Interviewer: An arginine stands out on a helix of our target, the kinase binding protein CGI-121 from Methanoregula, beside a strip of hydrophobic side chains and glutamates.

The target sequence is: MDDTESSCTIRYAEVTVTEPDILLEVLRAIADRAGSCIVCFDADKLAGQVHAKAALRLARRSLEAGAAISHSFEMEALLYAAGSRQCSTAVSFGLHKGENHLYVCCCPATEGIWDLLSNQLQFRAGPSEDLSPERKNQLMILFAISPAECAAAGENRLRDLVLERVALLDVSK

The starting design, an 82-residue minibinder, is: MLSEEEEEVVEEMFDRAEQLLSIVANADEVIIEIAKKYFRRIAREYGFPSIEELFEFLREEDEDFKEDIDEAERVLRELRER

The two are predicted to dock like this:
């Protein structure tokens, strides 16, 4: 197994925020204190945890190769998760105003970081990784996957098509 | 009687304060300093001369927040003495 994947740990959490930038500053302070990097993905916009893991792996690889689009691991991971080179699009895949359903990613999960995070986030059992018809439709819209493309690949292959979009960001550099 | 617009401003103020009150609960010194910065900003934006006057307003406007505001006051006061 890739060492990069083993260094990131993902848990599901919920939080309602009025001003996302305040909580992001708090999370960054926790990460700095714990010797980690924290990335939050809007789970409602991702095709499951494998999507988050792919974004994290690609972001780390891009930064290590000196080919990063952005200046931070957090932003780079959001760019890959969104399959977009636009930061405004990438930000919409992270923590936002209102109710958040988050894949909270610690890279790495150092001792005590989850305890610190539990003071700010409500960790819960995550939703089913199965894609409901509604989730499939939302993902097709978000990632510009046509019904014809989905039909050609097979109905159970939507997650793979989304991950392809995520990986193709490197080609469009 | 508050206009619809004025009620919206007060509601926004409570929503912003509520987030910060939640952040300071069980928070360490670094996180409390971040929250203090934002409480000060909120106070200034809504025309309060101090965090203390903001908290007095919030306490009087909604008793449901009183306990959380009292705790935040205690925590922020302890840091002021450093």

How do they meet?

Designer: That arginine, Arg33, pairs with Asp28 in a binder loop, while the binder's first two helices cover the target's Ile22 and Val26. All structures and outcomes here come from computational prediction, not measurement.

Interviewer: We compare each variant with the reference, the best design so far. Does phenylalanine in place of Leu20 make the binder less effective?

Designer: Yes, it is predicted to be less effective. Leucine, on the first helix, rests against the target's Ile22, whereas phenylalanine finds no steady contact and neighbouring packing shifts. The ring may be too bulky.

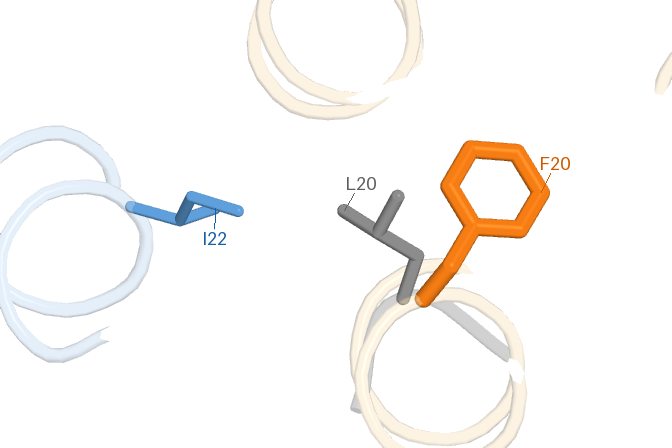
Phenylalanine (orange) in place of Leu20 (gray), with the target's Ile22 (blue). The close-ups each come from a single predicted structure, whose polar contacts are dashed; the description keeps to bonds found in a majority of the models.

Interviewer: Tell me what tryptophan in place of Arg16 does to affinity.

Designer: It lowers predicted affinity. From the first helix, tryptophan lies against the target's Thr18, Glu19 and Ile22, but arginine's salt bridge to Glu19 is gone. Added packing apparently cannot replace the charge pair.

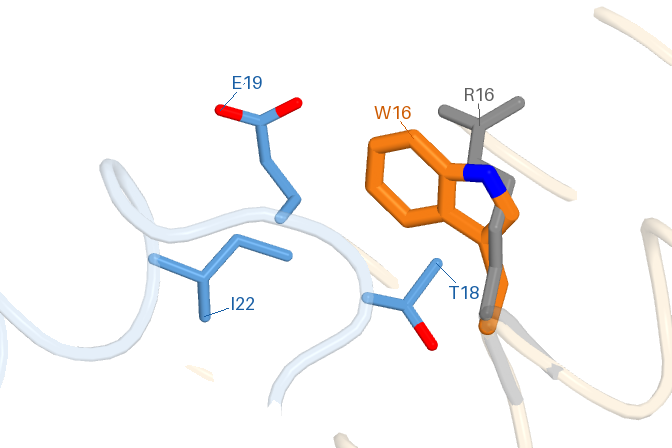
Tryptophan in place of Arg16, with the target's Thr18, Glu19 and Ile22.

Interviewer: Would aspartate in place of Val30 hurt the binder's grip?

Designer: No, it is expected to improve it. Valine, on the second helix, only grazes the target's Ala29. Aspartate forms a salt bridge with the target's Arg33, which seems to outweigh the binder's Ile31 losing touch with the target's Ile30. This variant becomes the reference.

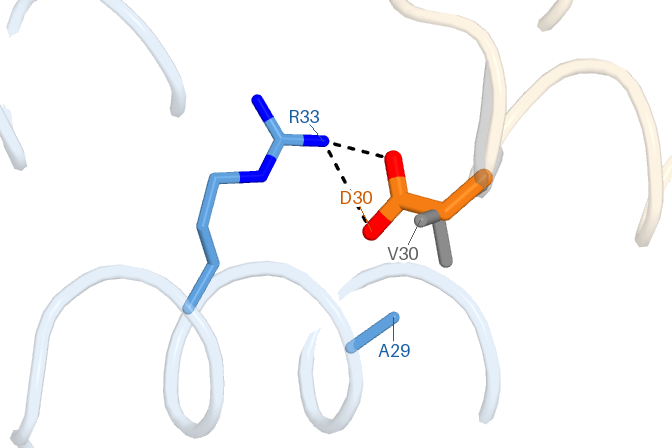
Aspartate in place of Val30, with the target's Ala29 and Arg33.

Interviewer: Does leucine in place of Asp28 disrupt association with the target?

Designer: Yes, severely, in the prediction. The loop aspartate lies against the target's Arg33 and pairs with its charge. With leucine, the binder cannot be placed reliably, so I can only infer that a hydrophobic group suits this polar spot poorly.

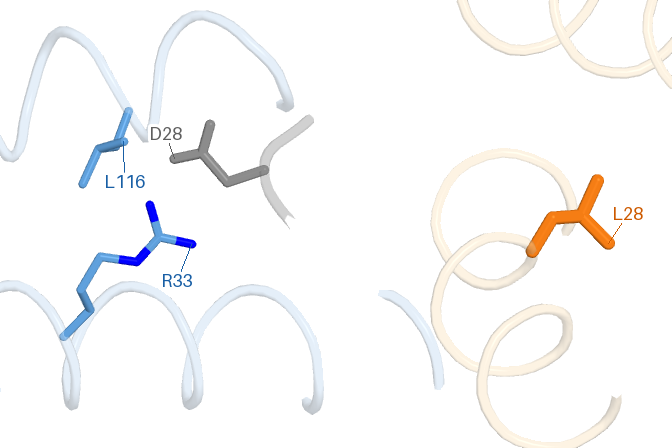
Leucine in place of Asp28, overlaid on the reference pose, with the target's Arg33 and Leu116.

Interviewer: If a variant with asparagine in place of Arg16 were built, would it beat the reference?

Designer: Probably not; it is predicted to fall far short. Asparagine hydrogen-bonds to the target's Thr18, but the bridge to Glu19 disappears, as do the binder's backbone hydrogen bonds to the target's Asn119 and Gln120. Like tryptophan, it suggests this position needs a long, positive side chain.

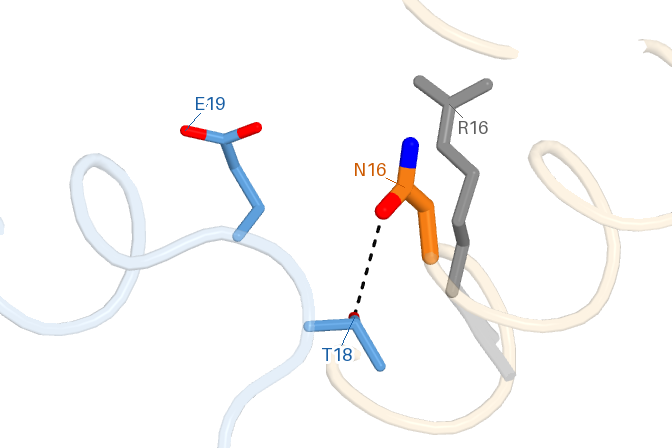
Asparagine in place of Arg16, with the target's Thr18 and Glu19.

Interviewer: Evaluate leucine in place of Ile31: better binder, worse or equivalent?

Designer: A much worse binder, as modelled. Leucine keeps this second-helix position against the target's Val26 and also reaches Ile30, but elsewhere the binder loses packing on the target's Val17 and Arg33 and its bond to Gln120. Different branching may shift how the binder sits.

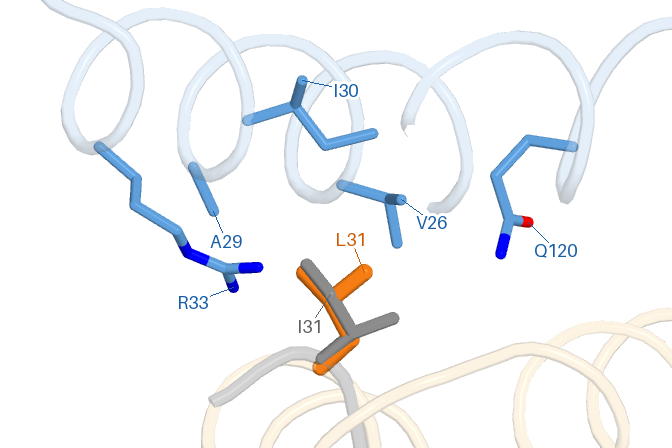
Leucine in place of Ile31, with target residues including Val26 and Ile30.

Interviewer: Does leucine in place of Ile23 make the binder less effective?

Designer: Yes, predicted binding is weaker. Either side chain touches the target's Val26 from the first helix, but with leucine the backbone bond to the target's Gln120 goes, along with that from the binder's Asn26 to the target's Asn119. Isoleucine's shape probably helps align this stretch.

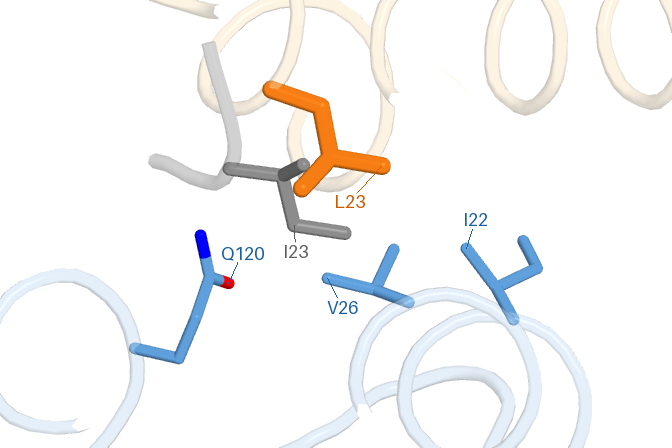
Leucine in place of Ile23, with the target's Ile22, Val26 and Gln120.

Interviewer: What does methionine in place of Ala27 do to affinity?

Designer: It lowers computed affinity. The loop alanine just brushes the target's Gln120, while methionine spreads over Ile30, Asn119 and Gln120. However, the binder's Ile23 loses its backbone bond and its Gln19 leaves the target's Val17, so the bulk may displace them.

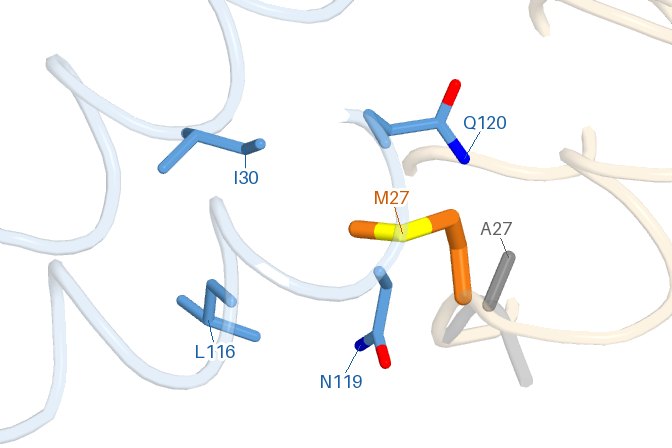
Methionine in place of Ala27, with the target's Ile30, Leu116, Asn119 and Gln120.

Interviewer: Would valine in place of Leu20 hurt the binder's grip?

Designer: Yes, it is expected to weaken it greatly. The shorter valine hardly reaches the target's Ile22, and the bond to the target's Asn119 is lost. Since phenylalanine also falls short, leucine's intermediate size seems to matter.

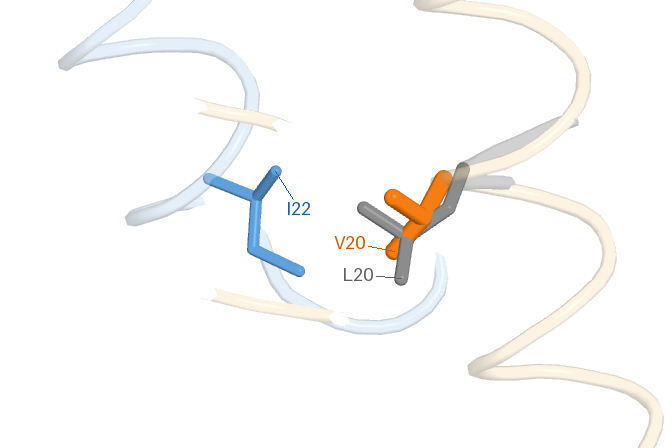
Valine in place of Leu20, with the target's Ile22.

Interviewer: Does phenylalanine in place of Ile31 disrupt association?

Designer: Yes, modelled association is badly disrupted. Isoleucine sits against the target's Val26, whereas this variant has no trustworthy placement to inspect. Together with the leucine result, that suggests a space selective for shape.

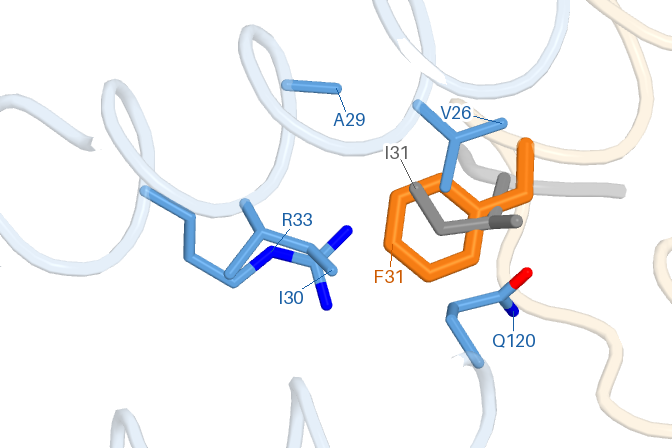
Phenylalanine in place of Ile31, with target residues including Val26 and Ile30.

Interviewer: Would a variant built with histidine in place of Tyr38 beat the reference?

Designer: Most likely yes, by the prediction. Histidine, on the second helix, keeps tyrosine's contact with the target's Ile22 and hydrogen bond to Glu25, though it no longer packs against that glutamate. The binder's Arg41 gains a salt bridge to the target's Glu19, perhaps because the smaller ring makes room. The reference now carries His38 alongside Asp30.

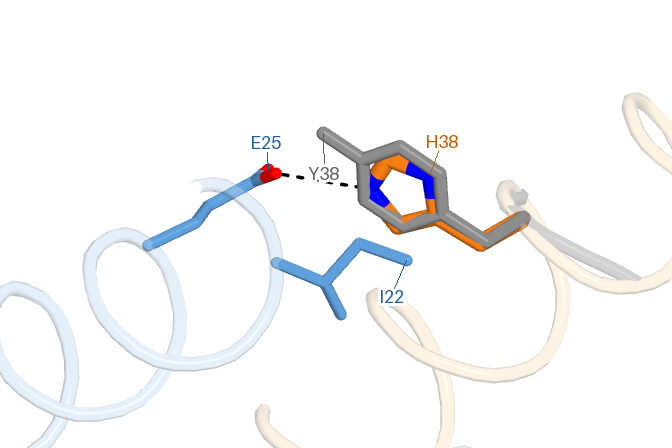
Histidine in place of Tyr38, with the target's Ile22 and Glu25.

Interviewer: Evaluate asparagine in place of Asp28: better, worse or equivalent?

Designer: Equivalent in predicted binding, so aspartate stays. Asparagine loses the salt bridge but still leans on the target's Arg33. Given leucine's result, polarity may matter more than charge here, at least while the binder's Asp30 pairs with that arginine.

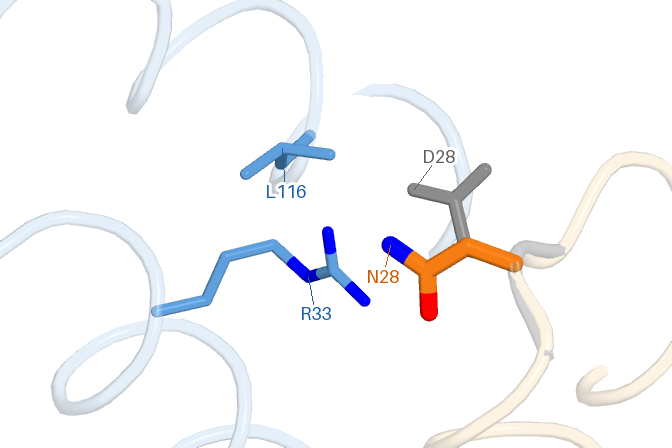
Asparagine in place of Asp28, with the target's Arg33 and Leu116.

Interviewer: Does lysine in place of Ser22 make the binder less effective?

Designer: No, it is modelled as about equally effective. Serine, on the first helix, only skims the target's Asn119, and lysine finds no lasting partner, so little seems lost or gained.

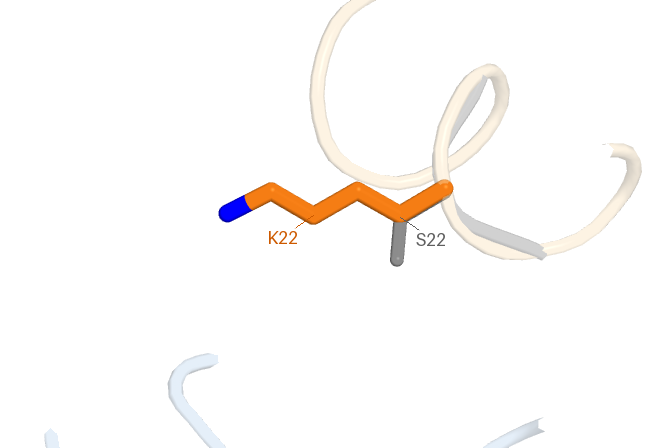
Lysine in place of the binder's Ser22.

Interviewer: Tell me what alanine in place of Asp15 does to affinity.

Designer: It leaves predicted affinity essentially unchanged. This first-helix position stops packing against the target's Thr18 but keeps its backbone hydrogen bond to it, which apparently does not require aspartate.

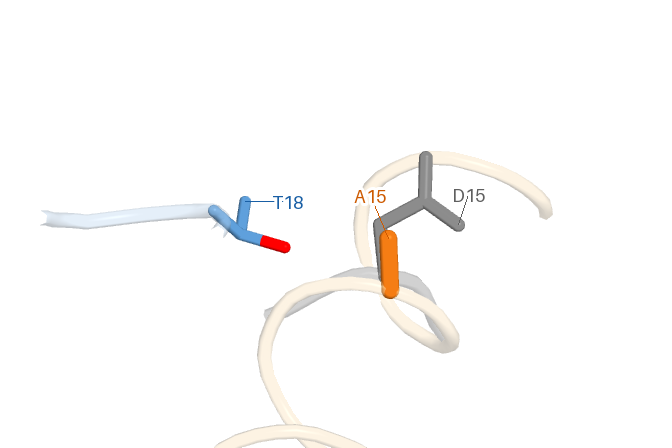
Alanine in place of Asp15, with the target's Thr18.

Interviewer: Would glutamate in place of Asp15 hurt the grip?

Designer: No, binding is expected to hold steady. As with alanine, the packing against the target's Thr18 goes and the backbone bond remains, again suggesting that the side chain contributes little.

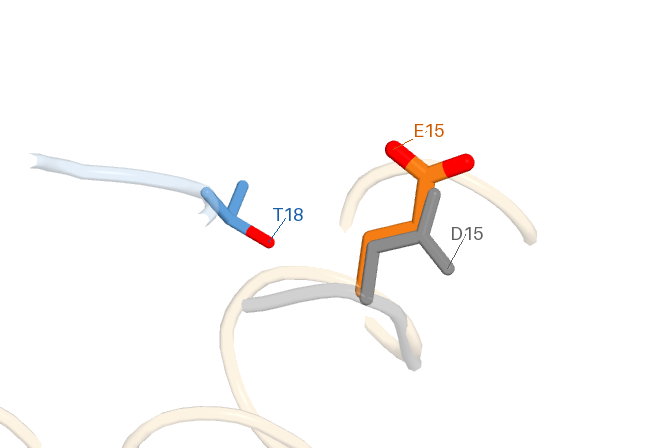
Glutamate in place of Asp15, with the target's Thr18.

Interviewer: Does isoleucine in place of Leu58 disrupt association?

Designer: No, computed association is about the same. This position lies on the binder's third helix, where neither side chain makes steady contact with the target.

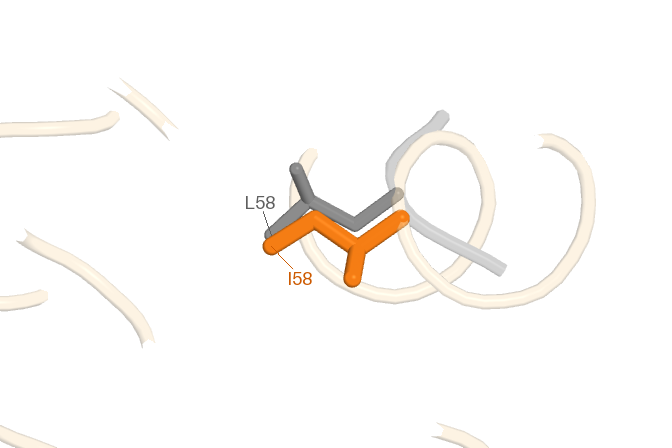
Isoleucine in place of the binder's Leu58.

Interviewer: If built, would a variant with isoleucine in place of Val9 beat the reference?

Designer: Probably not; they are predicted to be even. Neither residue engages the target consistently from this part of the first helix, and the reference stays as it is.

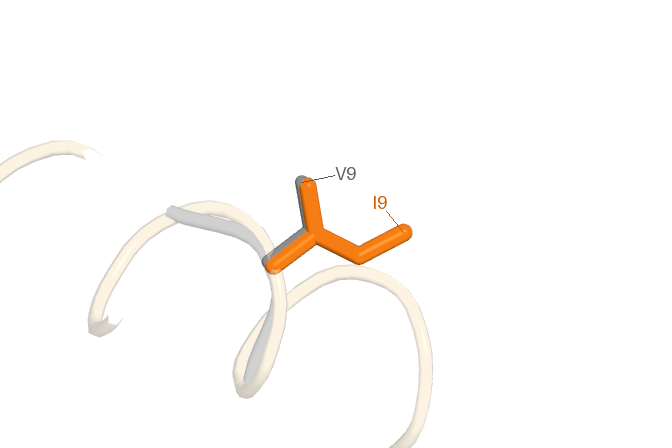
Isoleucine in place of the binder's Val9.

Interviewer: Evaluate methionine in place of His38: better, worse or equivalent?

Designer: A far worse binder, in the prediction. Histidine touches the target's Ile22 and hydrogen-bonds to Glu25, while the methionine variant has no dependable pose. Tyrosine and histidine both offer a ring and a hydrogen-bond donor, and methionine may suffer from lacking either feature.

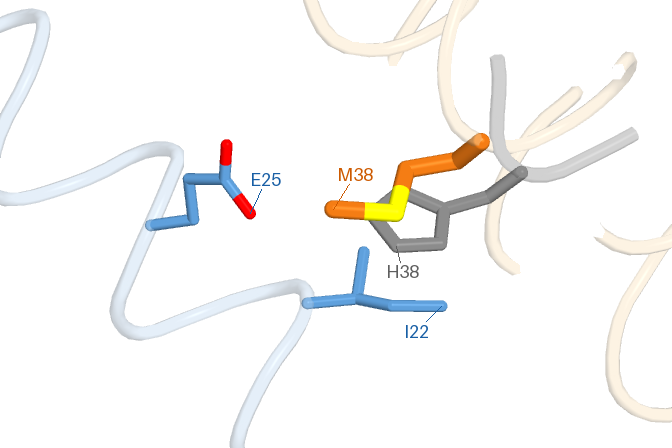
Methionine in place of His38, with the target's Ile22 and Glu25.

Interviewer: Which design is best overall?

Designer: The one with aspartate in place of Val30 and histidine in place of Tyr38. It is predicted to bind far better than the start, with a confidently modelled interface.

Its sequence is: MLSEEEEEVVEEMFDRAEQLLSIVANADEDIIEIAKKHFRRIAREYGFPSIEELFEFLREEDEDFKEDIDEAERVLRELRER

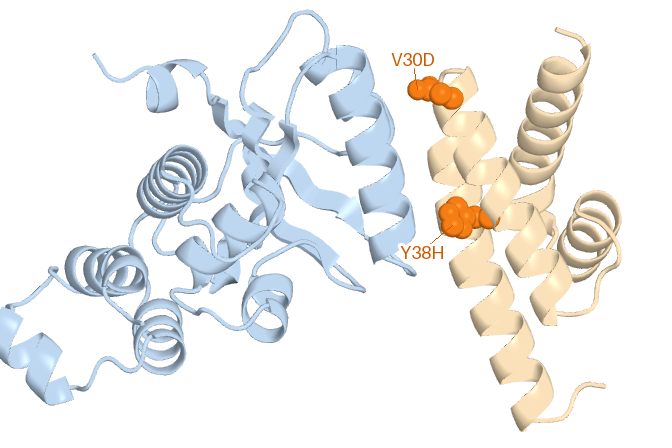
The final complex, with the target pale blue, the binder pale orange and its changed side chains, Asp30 and His38, as orange spheres.

Interviewer: What does this target want from a binder?

Designer: The predictions favor a closely fitted hydrophobic centre, with the binder's Leu20 on the target's Ile22, and its Ile23 and Ile31 on the target's Val26. Around that, they favor complementary polar groups: Arg16 for the target's Glu19, Asp30 and a small polar residue at position 28 for its Arg33, and a hydrogen-bonding ring at position 38, preferably histidine, for its Glu25. The binder's Gln19, Ile34, Lys37 and Arg41 also make contacts, though no substitution tests them.

Binder positions 9, 15, 22 and 58 tolerate the substitutions tried. The predictions argue against resizing or rebranching the central side chains, adding bulk at Ala27, removing Arg16's charge, or putting a purely hydrophobic chain at position 28 or 38. Several variants with weaker predicted binding lose backbone bonds to the target's Asn119 or Gln120, so those look worth preserving, even where a substitution offers extra packing.